Mutating a minibinder against a DUF4351 protein

The target was the DUF4351 domain-containing protein from Ectothiorhodospira.

Target sequence: MPYVNTIERVEREKALQQGVEQGLEQGVGQGRQLEARRILQRQLSKRFGELPDWVSEQLEAADVDQLEAWSDEILFAESLDALFRH

Starting binder sequence: SSSESEEEKILLAADILADNYYYGLSALEAAKDNGASDDEIESIERRFERIERRYISVLREAASSSSSSSSS

Predicted complex (target, then binder):
């Protein structure tokens, strides 16, 4: 039956579209946090060398706003401890 | 010499500021695409402008090391 095949194709396309949109939305949110964490970790490693475990714990616990704030201040921080006091 | 160490600091600052610049562009574009509030978009724009100013300042500081430019 061509009508059933067409309806199934349309429904599958809609479900795929919704799945892609939900995945992109979740990926964008998780992507921002992951990217901000990767960038900050790279910047810290460039400036301070090998990072202690407590720094990694701070990065994993922080939200995007906190990660961005640290990235803004990394050039001016005297040390890792000074940077993360806030 | 200390001038070499200073050049390395300028290059590191430029690299960090470039990373923050491109991240800020991505965040601003994503916020606009998602229909973020005016307050959220303004906050992202303010951070982006601050990063851009710092980046330009670092580039100008590197250029002014030739001591041929004077400005108040």
């Amino acid at each position: 039956m061509p009508y059933v095949n067409t309806i199934e194709r349309v429904e599958r396309e809609k479900a795929l579209q919704q799945g892609v949109e939900q995945g992109l939305e979740q990926g964008v949110g998780q992507g921002r946090q992951l990217e901000a964490r990767r960038i900050l970790q790279r910047q810290l490693s460039k400036r301070f060398g090998e990072l202690p475990d407590w720094v990694s714990e701070q990065l994993e616990a922080a939200d995007v706003d906190q990660l961005e704030a640290w990235s803004d201040e990394i050039l001016f921080a005297e040390s890792l401890d000074a940077l993360f006091r806030h | 010499s200390s001038s070499e160490s200073e050049e390395e600091k300028i290059l590191l600052a430029a690299d960090i500021l470039a990373d923050n610049y491109y991240y800020g562009l991505s965040a601003l574009e994503a916020a606009k695409d998602n229909g973020a509030s005016d307050d959220e978009i303004e906050s992202i724009e303010r951070r982006f402008e601050r990063i851009e100013r710092r980046y330009i300042s670092v580039l100008r500081e590197a250029a002014s090391s030739s001591s041929s430019s004077s400005s108040s």

All structures and binding effects described here were predicted by computation rather than measured.

(1) Ser43 to Lys, in the binder's second helix, was favored by the calculation. The serine had made no steady contact, whereas the longer, positively charged lysine formed a salt bridge with target Asp65. That new charge pair probably explained the gain, and the mutant became the running best.

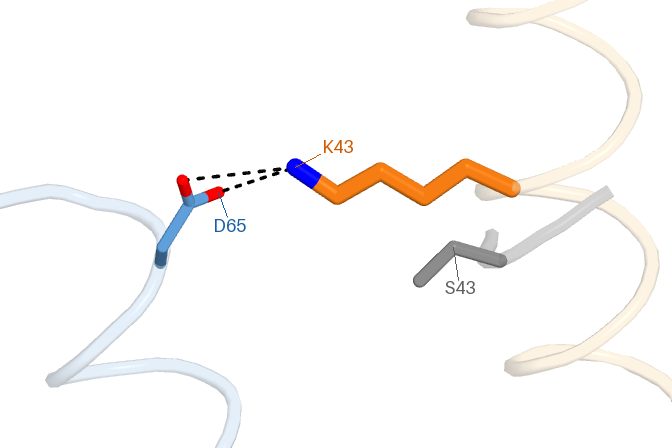
Binder Ser43 to Lys beside target Asp65, with the old side chain gray, the new one orange and the target residue blue. In every panel, a dashed line is a polar contact in that particular model; the description keeps to bonds found in a majority of the models.

(2) A mutant combining Asp15 to Pro, Lys43 to Tyr and Arg47 to His was predicted to bind far more weakly and was dropped. The original residues had formed salt bridges with target Lys46, Asp65 and Asp72, respectively. No reliable bound structure emerged. Losing those charges may have been responsible, and proline could also have disrupted the first helix.

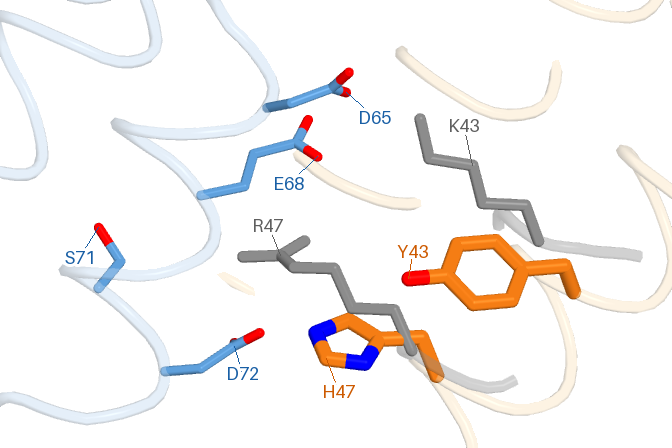
Binder Lys43 to Tyr and Arg47 to His, overlaid on the earlier pose near target Asp65, Glu68 and Asp72.

(3) Ile16 to Leu, in the first helix, and Ala36 to Glu, in the loop, together gave tighter predicted binding and were kept. Leu16 retained the backbone hydrogen bond to target Gln43 and the packing against Gln43 and Leu75, but leaned on target Lys46 instead of Ile74. Nearby, binder Asp15 gained packing against that lysine, while binder Asp19 formed a salt bridge with it and settled against target Gln43. Position 36 made no steady contact, so a better fit around Leu16 was the likelier, though unisolated, cause.

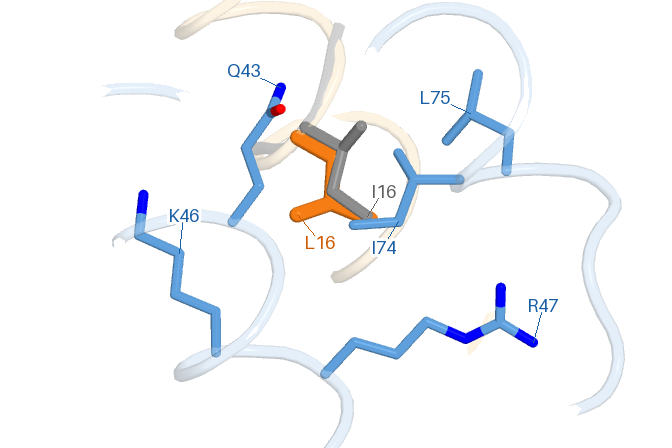
Binder Ile16 to Leu, with the old binder overlaid on the new pose, near target Gln43, Lys46, Ile74 and Leu75.

(4) Asp19 to Trp, Tyr21 to Asn and Arg60 to Leu were strongly disfavored, leaving the running best unchanged. Of these binder residues, only Asp19 had engaged the target, pairing with its Arg42 and Lys46. The mutant could not be placed with confidence, but a bulky, neutral tryptophan seemed a poor substitute for an acid between positive charges.

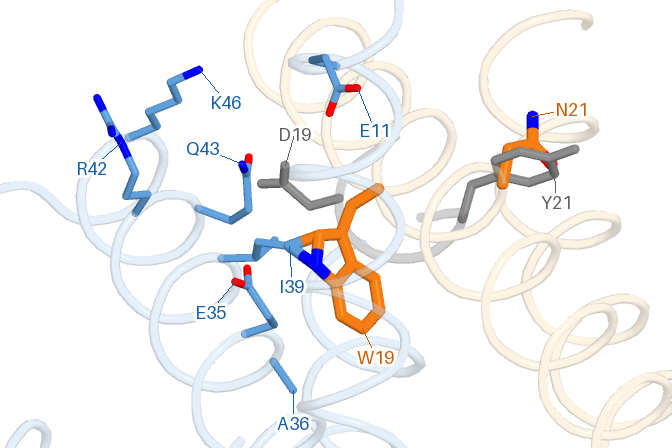
Binder Asp19 to Trp and Tyr21 to Asn, with target residues including Ile39, Arg42, Gln43 and Lys46.

(5) Ala63 to Tyr left predicted binding about the same and was not adopted. Neither side chain, late in the second helix, held a contact with the target. The binder shifted its pose, but the added ring apparently found nothing useful to grip.

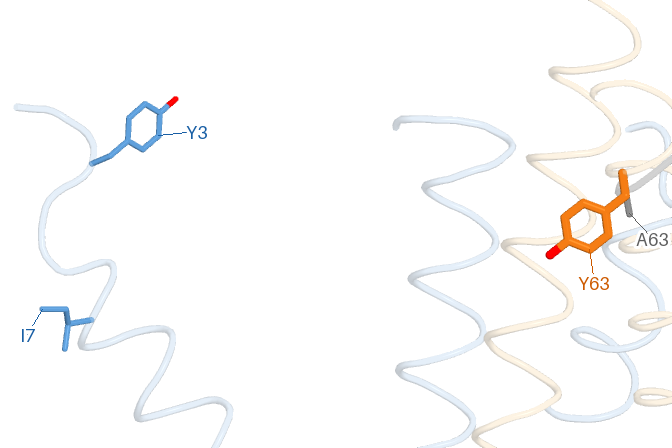
Binder Ala63 to Tyr, with target Tyr3 and Ile7.

(6) With Asp15 to Ser, Ile51 to Val and Arg54 to Gln, the binder was predicted to bind more tightly, and this became the running best. Ser15 hydrogen-bonded to target Lys46 in place of the earlier salt bridge. Position 51 still only grazed target Asp72, and Gln54 brushed target Leu75 and Phe76, where arginine had rested against Phe76. Binder Asn20 gained packing against target Ser71. The binder may have seated better, but these mixed changes did not clearly explain the gain.

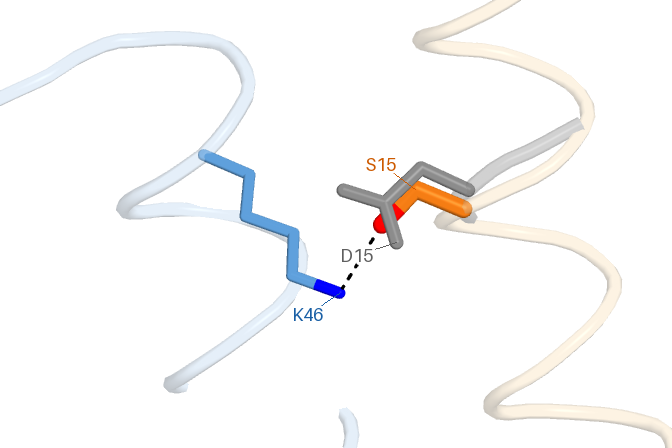
Binder Asp15 to Ser beside target Lys46.

(7) Glu40 to Asp and Arg47 to Lys were heavily disfavored by the calculation and were discarded. Glu40 had paired with target Arg32, while binder Arg47 had lain against target Glu68 and paired with Asp72. Both charges were preserved, yet no dependable pose was found. This suggested that reach and shape mattered too: aspartate is shorter than glutamate, and lysine lacks arginine's flat, hydrogen-bonding guanidinium group.

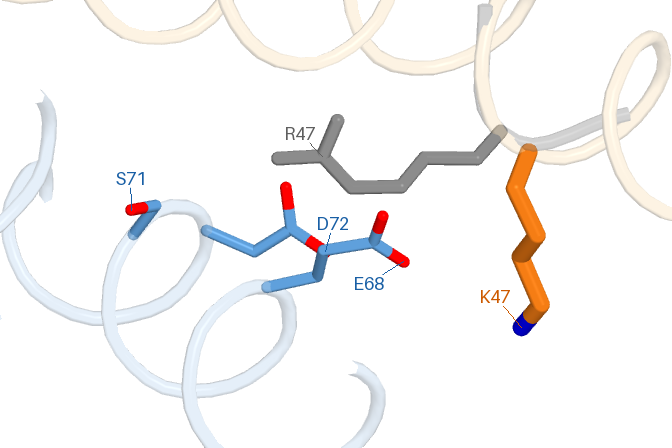
Binder Arg47 to Lys, overlaid on the earlier pose near target Glu68, Ser71 and Asp72.

(8) Glu8 to Ala and Ser70 to Ala were favored and carried forward. Neither position touched the target steadily before or after, so the contacts offered no explanation. Alanine suits helices well, and it may have stabilized the binder's own fold.

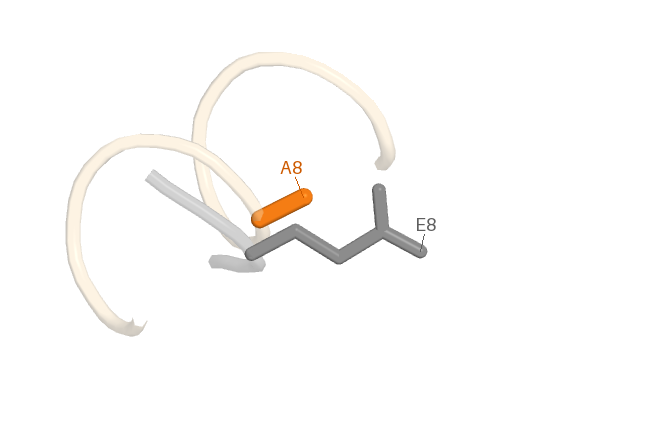
Binder Glu8 to Ala, with no target residue close enough to draw.

(9) Predicted binding became much weaker with Tyr23 to Trp and Ile44 to Leu, so neither was kept. Tyr23 had nestled against target Glu35, Ala36, Ile39 and Glu68, and hydrogen-bonded to Glu68. Tryptophan lost that bond and the Glu35 contact, and the pose moved. Leu44 pressed more closely on target Arg32, and binder Arg47 gained a salt bridge to target Glu68, but these gains apparently could not make up for the tyrosine's fit.

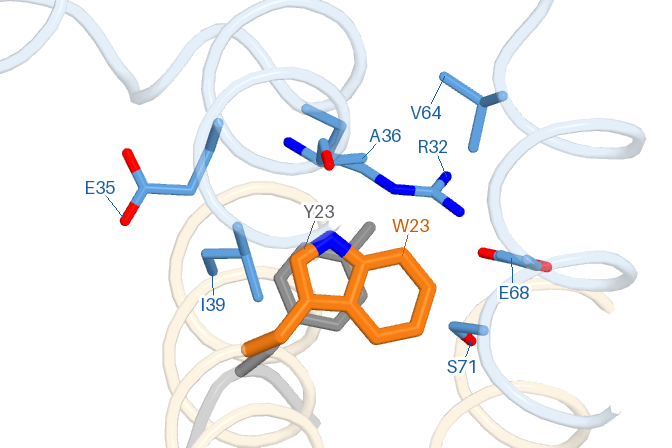
Binder Tyr23 to Trp among target Glu35, Ala36, Ile39 and Glu68.

(10) The mutant carrying Ser15 to Asp and Tyr23 to Arg was strongly disfavored and set aside. It replaced the hydrogen-bond partners of target Lys46 and Glu68, and yielded no trustworthy complex. Earlier designs had accommodated Asp15, so suspicion fell on Arg23, whose flexible, charged chain would poorly mimic a ring lying against target Ala36 and Ile39.

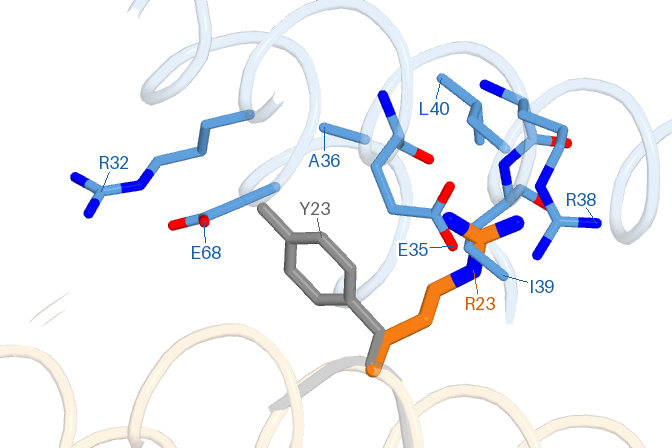
Binder Tyr23 to Arg, overlaid on the earlier pose near target Glu35, Ala36, Ile39 and Glu68.

(11) Leu12 to Ile, Lys43 to Arg and Arg47 to Leu produced a mutant predicted to bind far more weakly, and the running best stood. Leu12 had rested on target Lys46 and Arg47, while binder Lys43 and Arg47 had paired with target Asp65 and Asp72. The new pose was too uncertain to read. Leucine's inability to form a salt bridge at position 47 was a plausible cause, though the other mutations could have contributed.

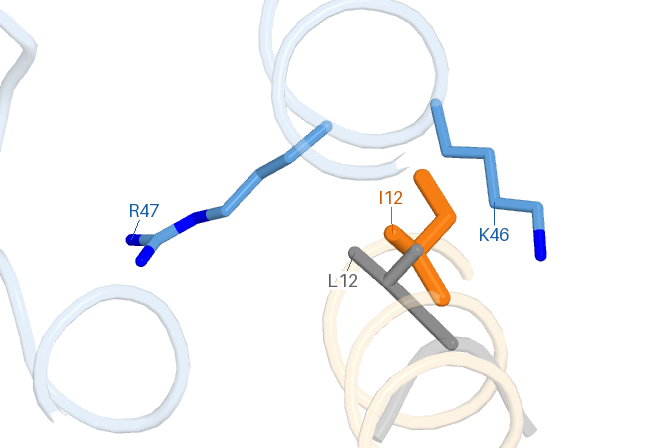
Binder Leu12 to Ile, overlaid on the earlier pose near target Lys46 and Arg47.

(12) Ala30 to Asp, Asp33 to Glu and Ile44 to Val were sharply disfavored and not retained. The mutant had no reliable placement, and the old contacts explained little: Ile44 had only skimmed target Arg32, and the others had no steady partner. A charge at position 30 might have disturbed the packing between the binder's helices.

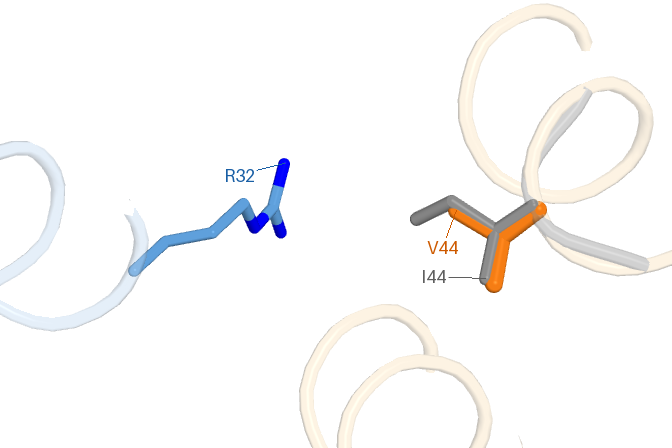
Binder Ile44 to Val, overlaid on the earlier pose near target Arg32.

(13) Ser5 to Glu, Lys32 to Ile and Glu45 to Arg tightened predicted binding and joined the running best. None of these positions held a target contact in either design. Binder Arg47, however, gained a hydrogen bond to the backbone of target Glu68. An indirect effect on the helices was possible, but no single mutation could be credited.

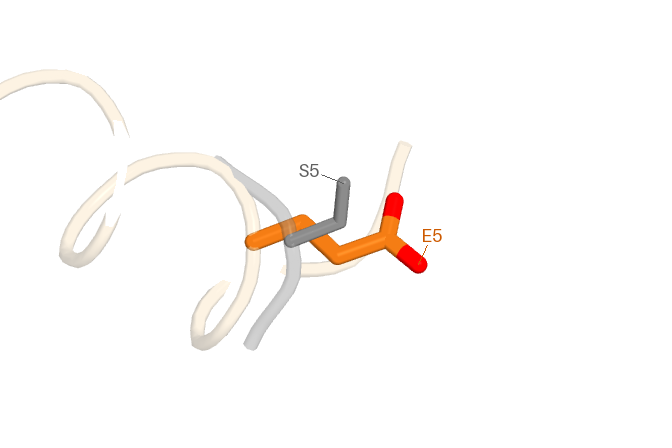
Binder Ser5 to Glu, with no target residue near enough to show.

(14) Leu16 to Ala with Arg47 to Val was predicted to bind much more weakly and was rejected. Leu16 had fitted against target Gln43, Lys46 and Leu75, and binder Arg47 had engaged target Glu68 and Asp72. No convincing complex was modelled, probably because the small replacements removed packing from one helix and polar contacts from the other.

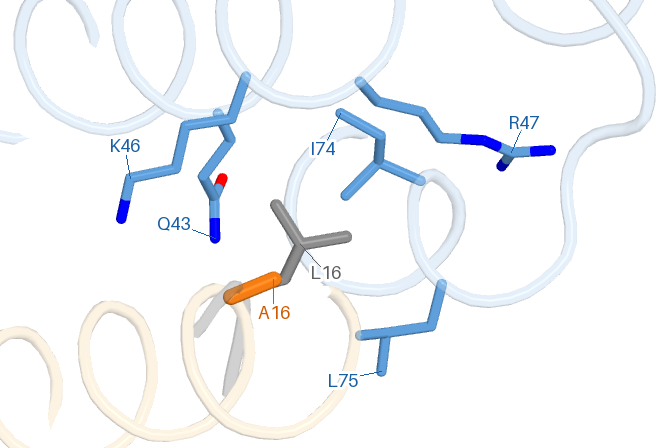
Binder Leu16 to Ala, overlaid on the earlier pose near target Gln43, Lys46 and Leu75.

(15) Ile10 to Val, Leu11 to Glu and Ile44 to Val were disfavored by the calculation and left behind. Positions 10 and 11 had no steady target contact either way. Ile44 by now packed against target Arg32, which the shorter valine scarcely reached. The pose also shifted, bringing binder Glu29 against target Leu16. Looser packing at position 44 may have contributed, as may changes within the first helix.

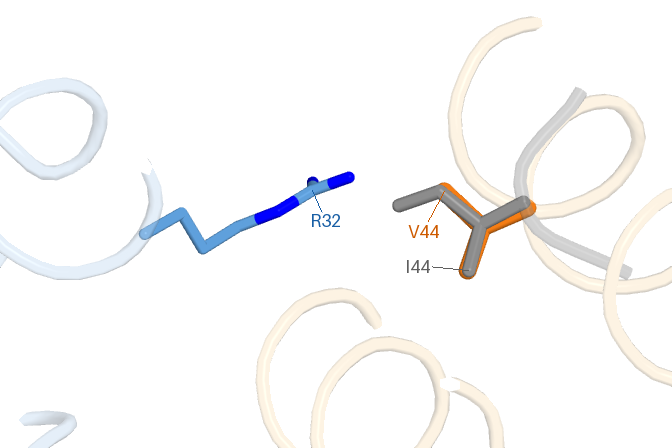
Binder Ile44 to Val near target Arg32, with the old binder overlaid on the new pose.

(16) Leu12 to Asp, Tyr23 to Phe and Ile44 to Trp greatly weakened predicted binding, and none was kept. With no credible pose, the reasons could only be inferred. Aspartate offered little nonpolar surface for target Lys46 and Arg47, phenylalanine lacked the hydroxyl for bonding to target Glu68, and tryptophan might have crowded target Arg32.

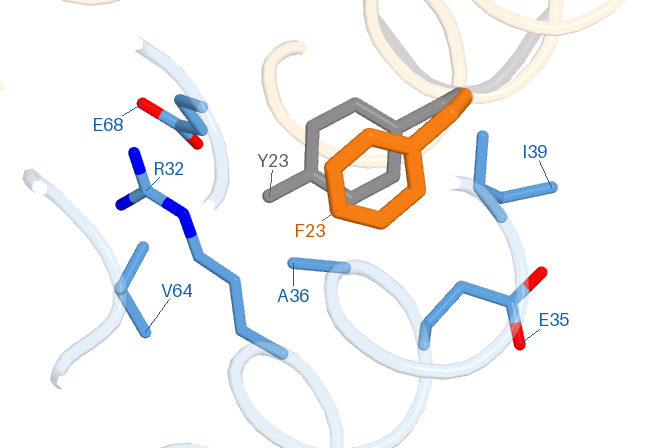
Binder Tyr23 to Phe, overlaid on the earlier pose near target Glu35, Ala36, Ile39 and Glu68.

(17) Tyr22 to His and Glu29 to Lys made no appreciable difference to the calculation, so the running best remained. Both first-helix positions lacked steady target contacts before and after, which probably explained why even a charge reversal was tolerated.

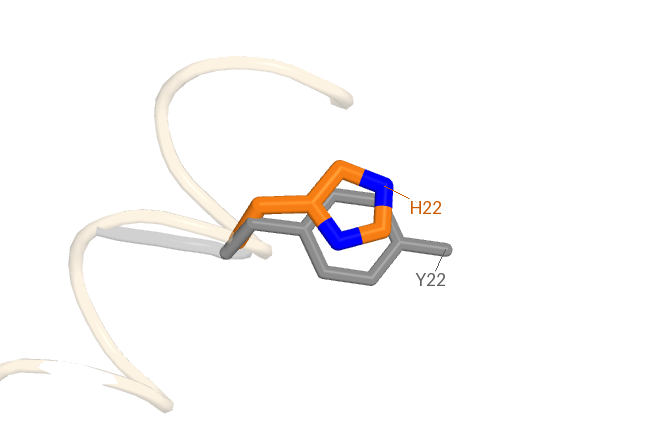
Binder Tyr22 to His, with no target residue close enough to draw.

(18) A mutant with Ala27 to Tyr, Asp33 to Glu and Ile41 to Val was strongly disfavored and went no further. Ala27 had just brushed target Arg32, whereas tyrosine hydrogen-bonded to it and packed against both it and target Val28. Positions 33 and 41 stayed out of steady contact. The pose moved, however, and binder Asn20 lost its packing against target Ser71, while binder Arg47 lost its bond to the backbone of target Glu68. The larger side chain may have won local contacts at the expense of the overall fit.

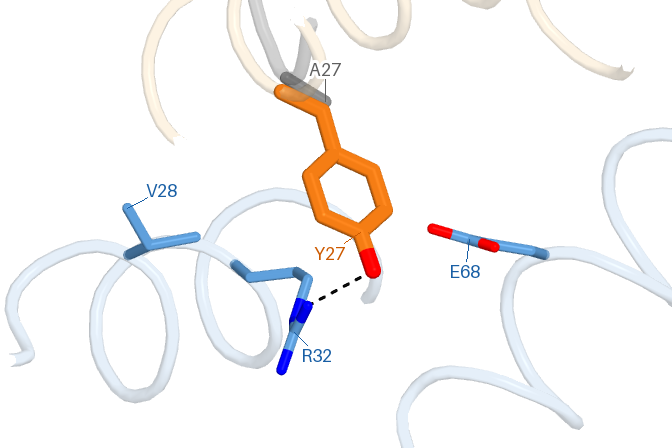
Binder Ala27 to Tyr near target Val28, Arg32 and Glu68.

(19) Leu16 to Ser and Asn20 to Thr gave a binder predicted to bind far more weakly, and were not adopted. Leu16 had supplied nonpolar packing, while Asn20 had hydrogen-bonded to target Gln43 and the backbone of target Ser71. The mutant's placement was unresolved. Serine was probably too small and polar to replace leucine, and threonine may have been unable to span asparagine's partners.

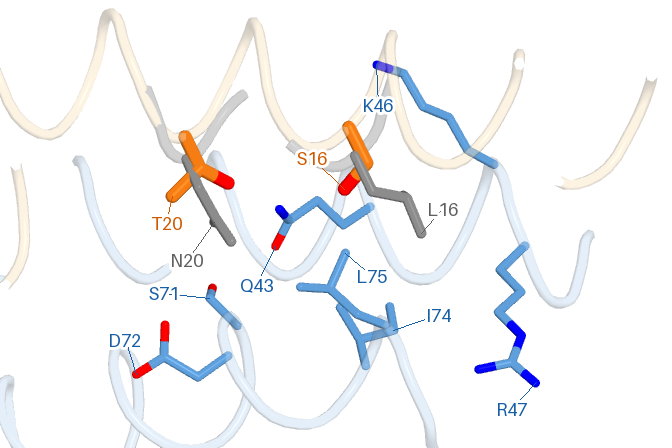
Binder Leu16 to Ser and Asn20 to Thr, overlaid on the earlier pose near target Gln43, Lys46, Ser71 and Leu75.

The best design overall was mutant 13, which had a confidently modelled interface and was predicted to bind far more tightly than the start. It carried Ser5 to Glu, Glu8 to Ala, Asp15 to Ser, Ile16 to Leu, Lys32 to Ile, Ala36 to Glu, Ser43 to Lys, Glu45 to Arg, Ile51 to Val, Arg54 to Gln and Ser70 to Ala.

Final binder sequence: SSSEEEEAKILLAASLLADNYYYGLSALEAAIDNGESDDEIEKIRRRFERVERQYISVLREAASSSSSSASS

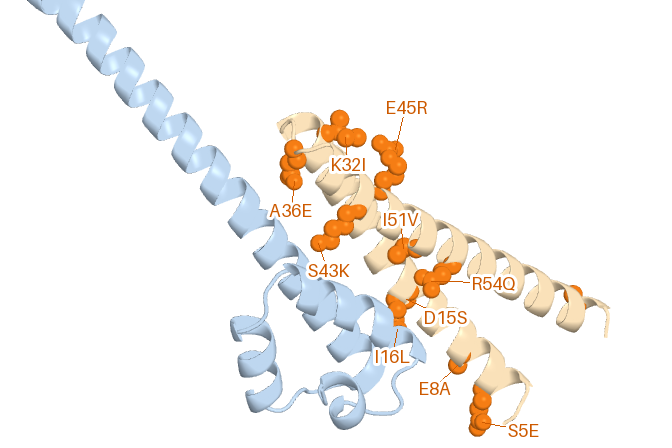
The final complex, with the target pale blue, the binder pale orange and side chains that differ from the start as orange spheres.

On the binder's first helix, the predictions favored leucines at positions 12 and 16, lying along the target's Gln43, Lys46 and Arg47, with binder Leu16 and Leu17 covering target Leu75. Polar partners completed this face: Ser15 for target Lys46, Asp19 for target Arg42 and Lys46, and Asn20 for target Gln43 and Ser71. Tyrosine suited position 23, offering a ring to target Ala36 and Ile39 and a hydroxyl to target Glu68.

On the second helix, the predictions favored long side chains of complementary charge: Glu40 facing target Arg32, Lys43 facing target Asp65, and binder Arg47 and Arg50 facing target Asp72. Ile44 added packing against target Arg32. Only the benefit of Lys43 was isolated by a single mutation, so the other preferences rested on combined mutants and modelled contacts.

The calculation disfavored every mutant that replaced binder Leu12, Asp19, Asn20, Tyr23, Glu40, Ile44 or Arg47, or that shrank Leu16, even when a substitution looked conservative. The predictions therefore argued for preserving those side chains, avoiding extra bulk that displaces the pose, and seeking gains at unpaired target charges or at binder positions outside the interface.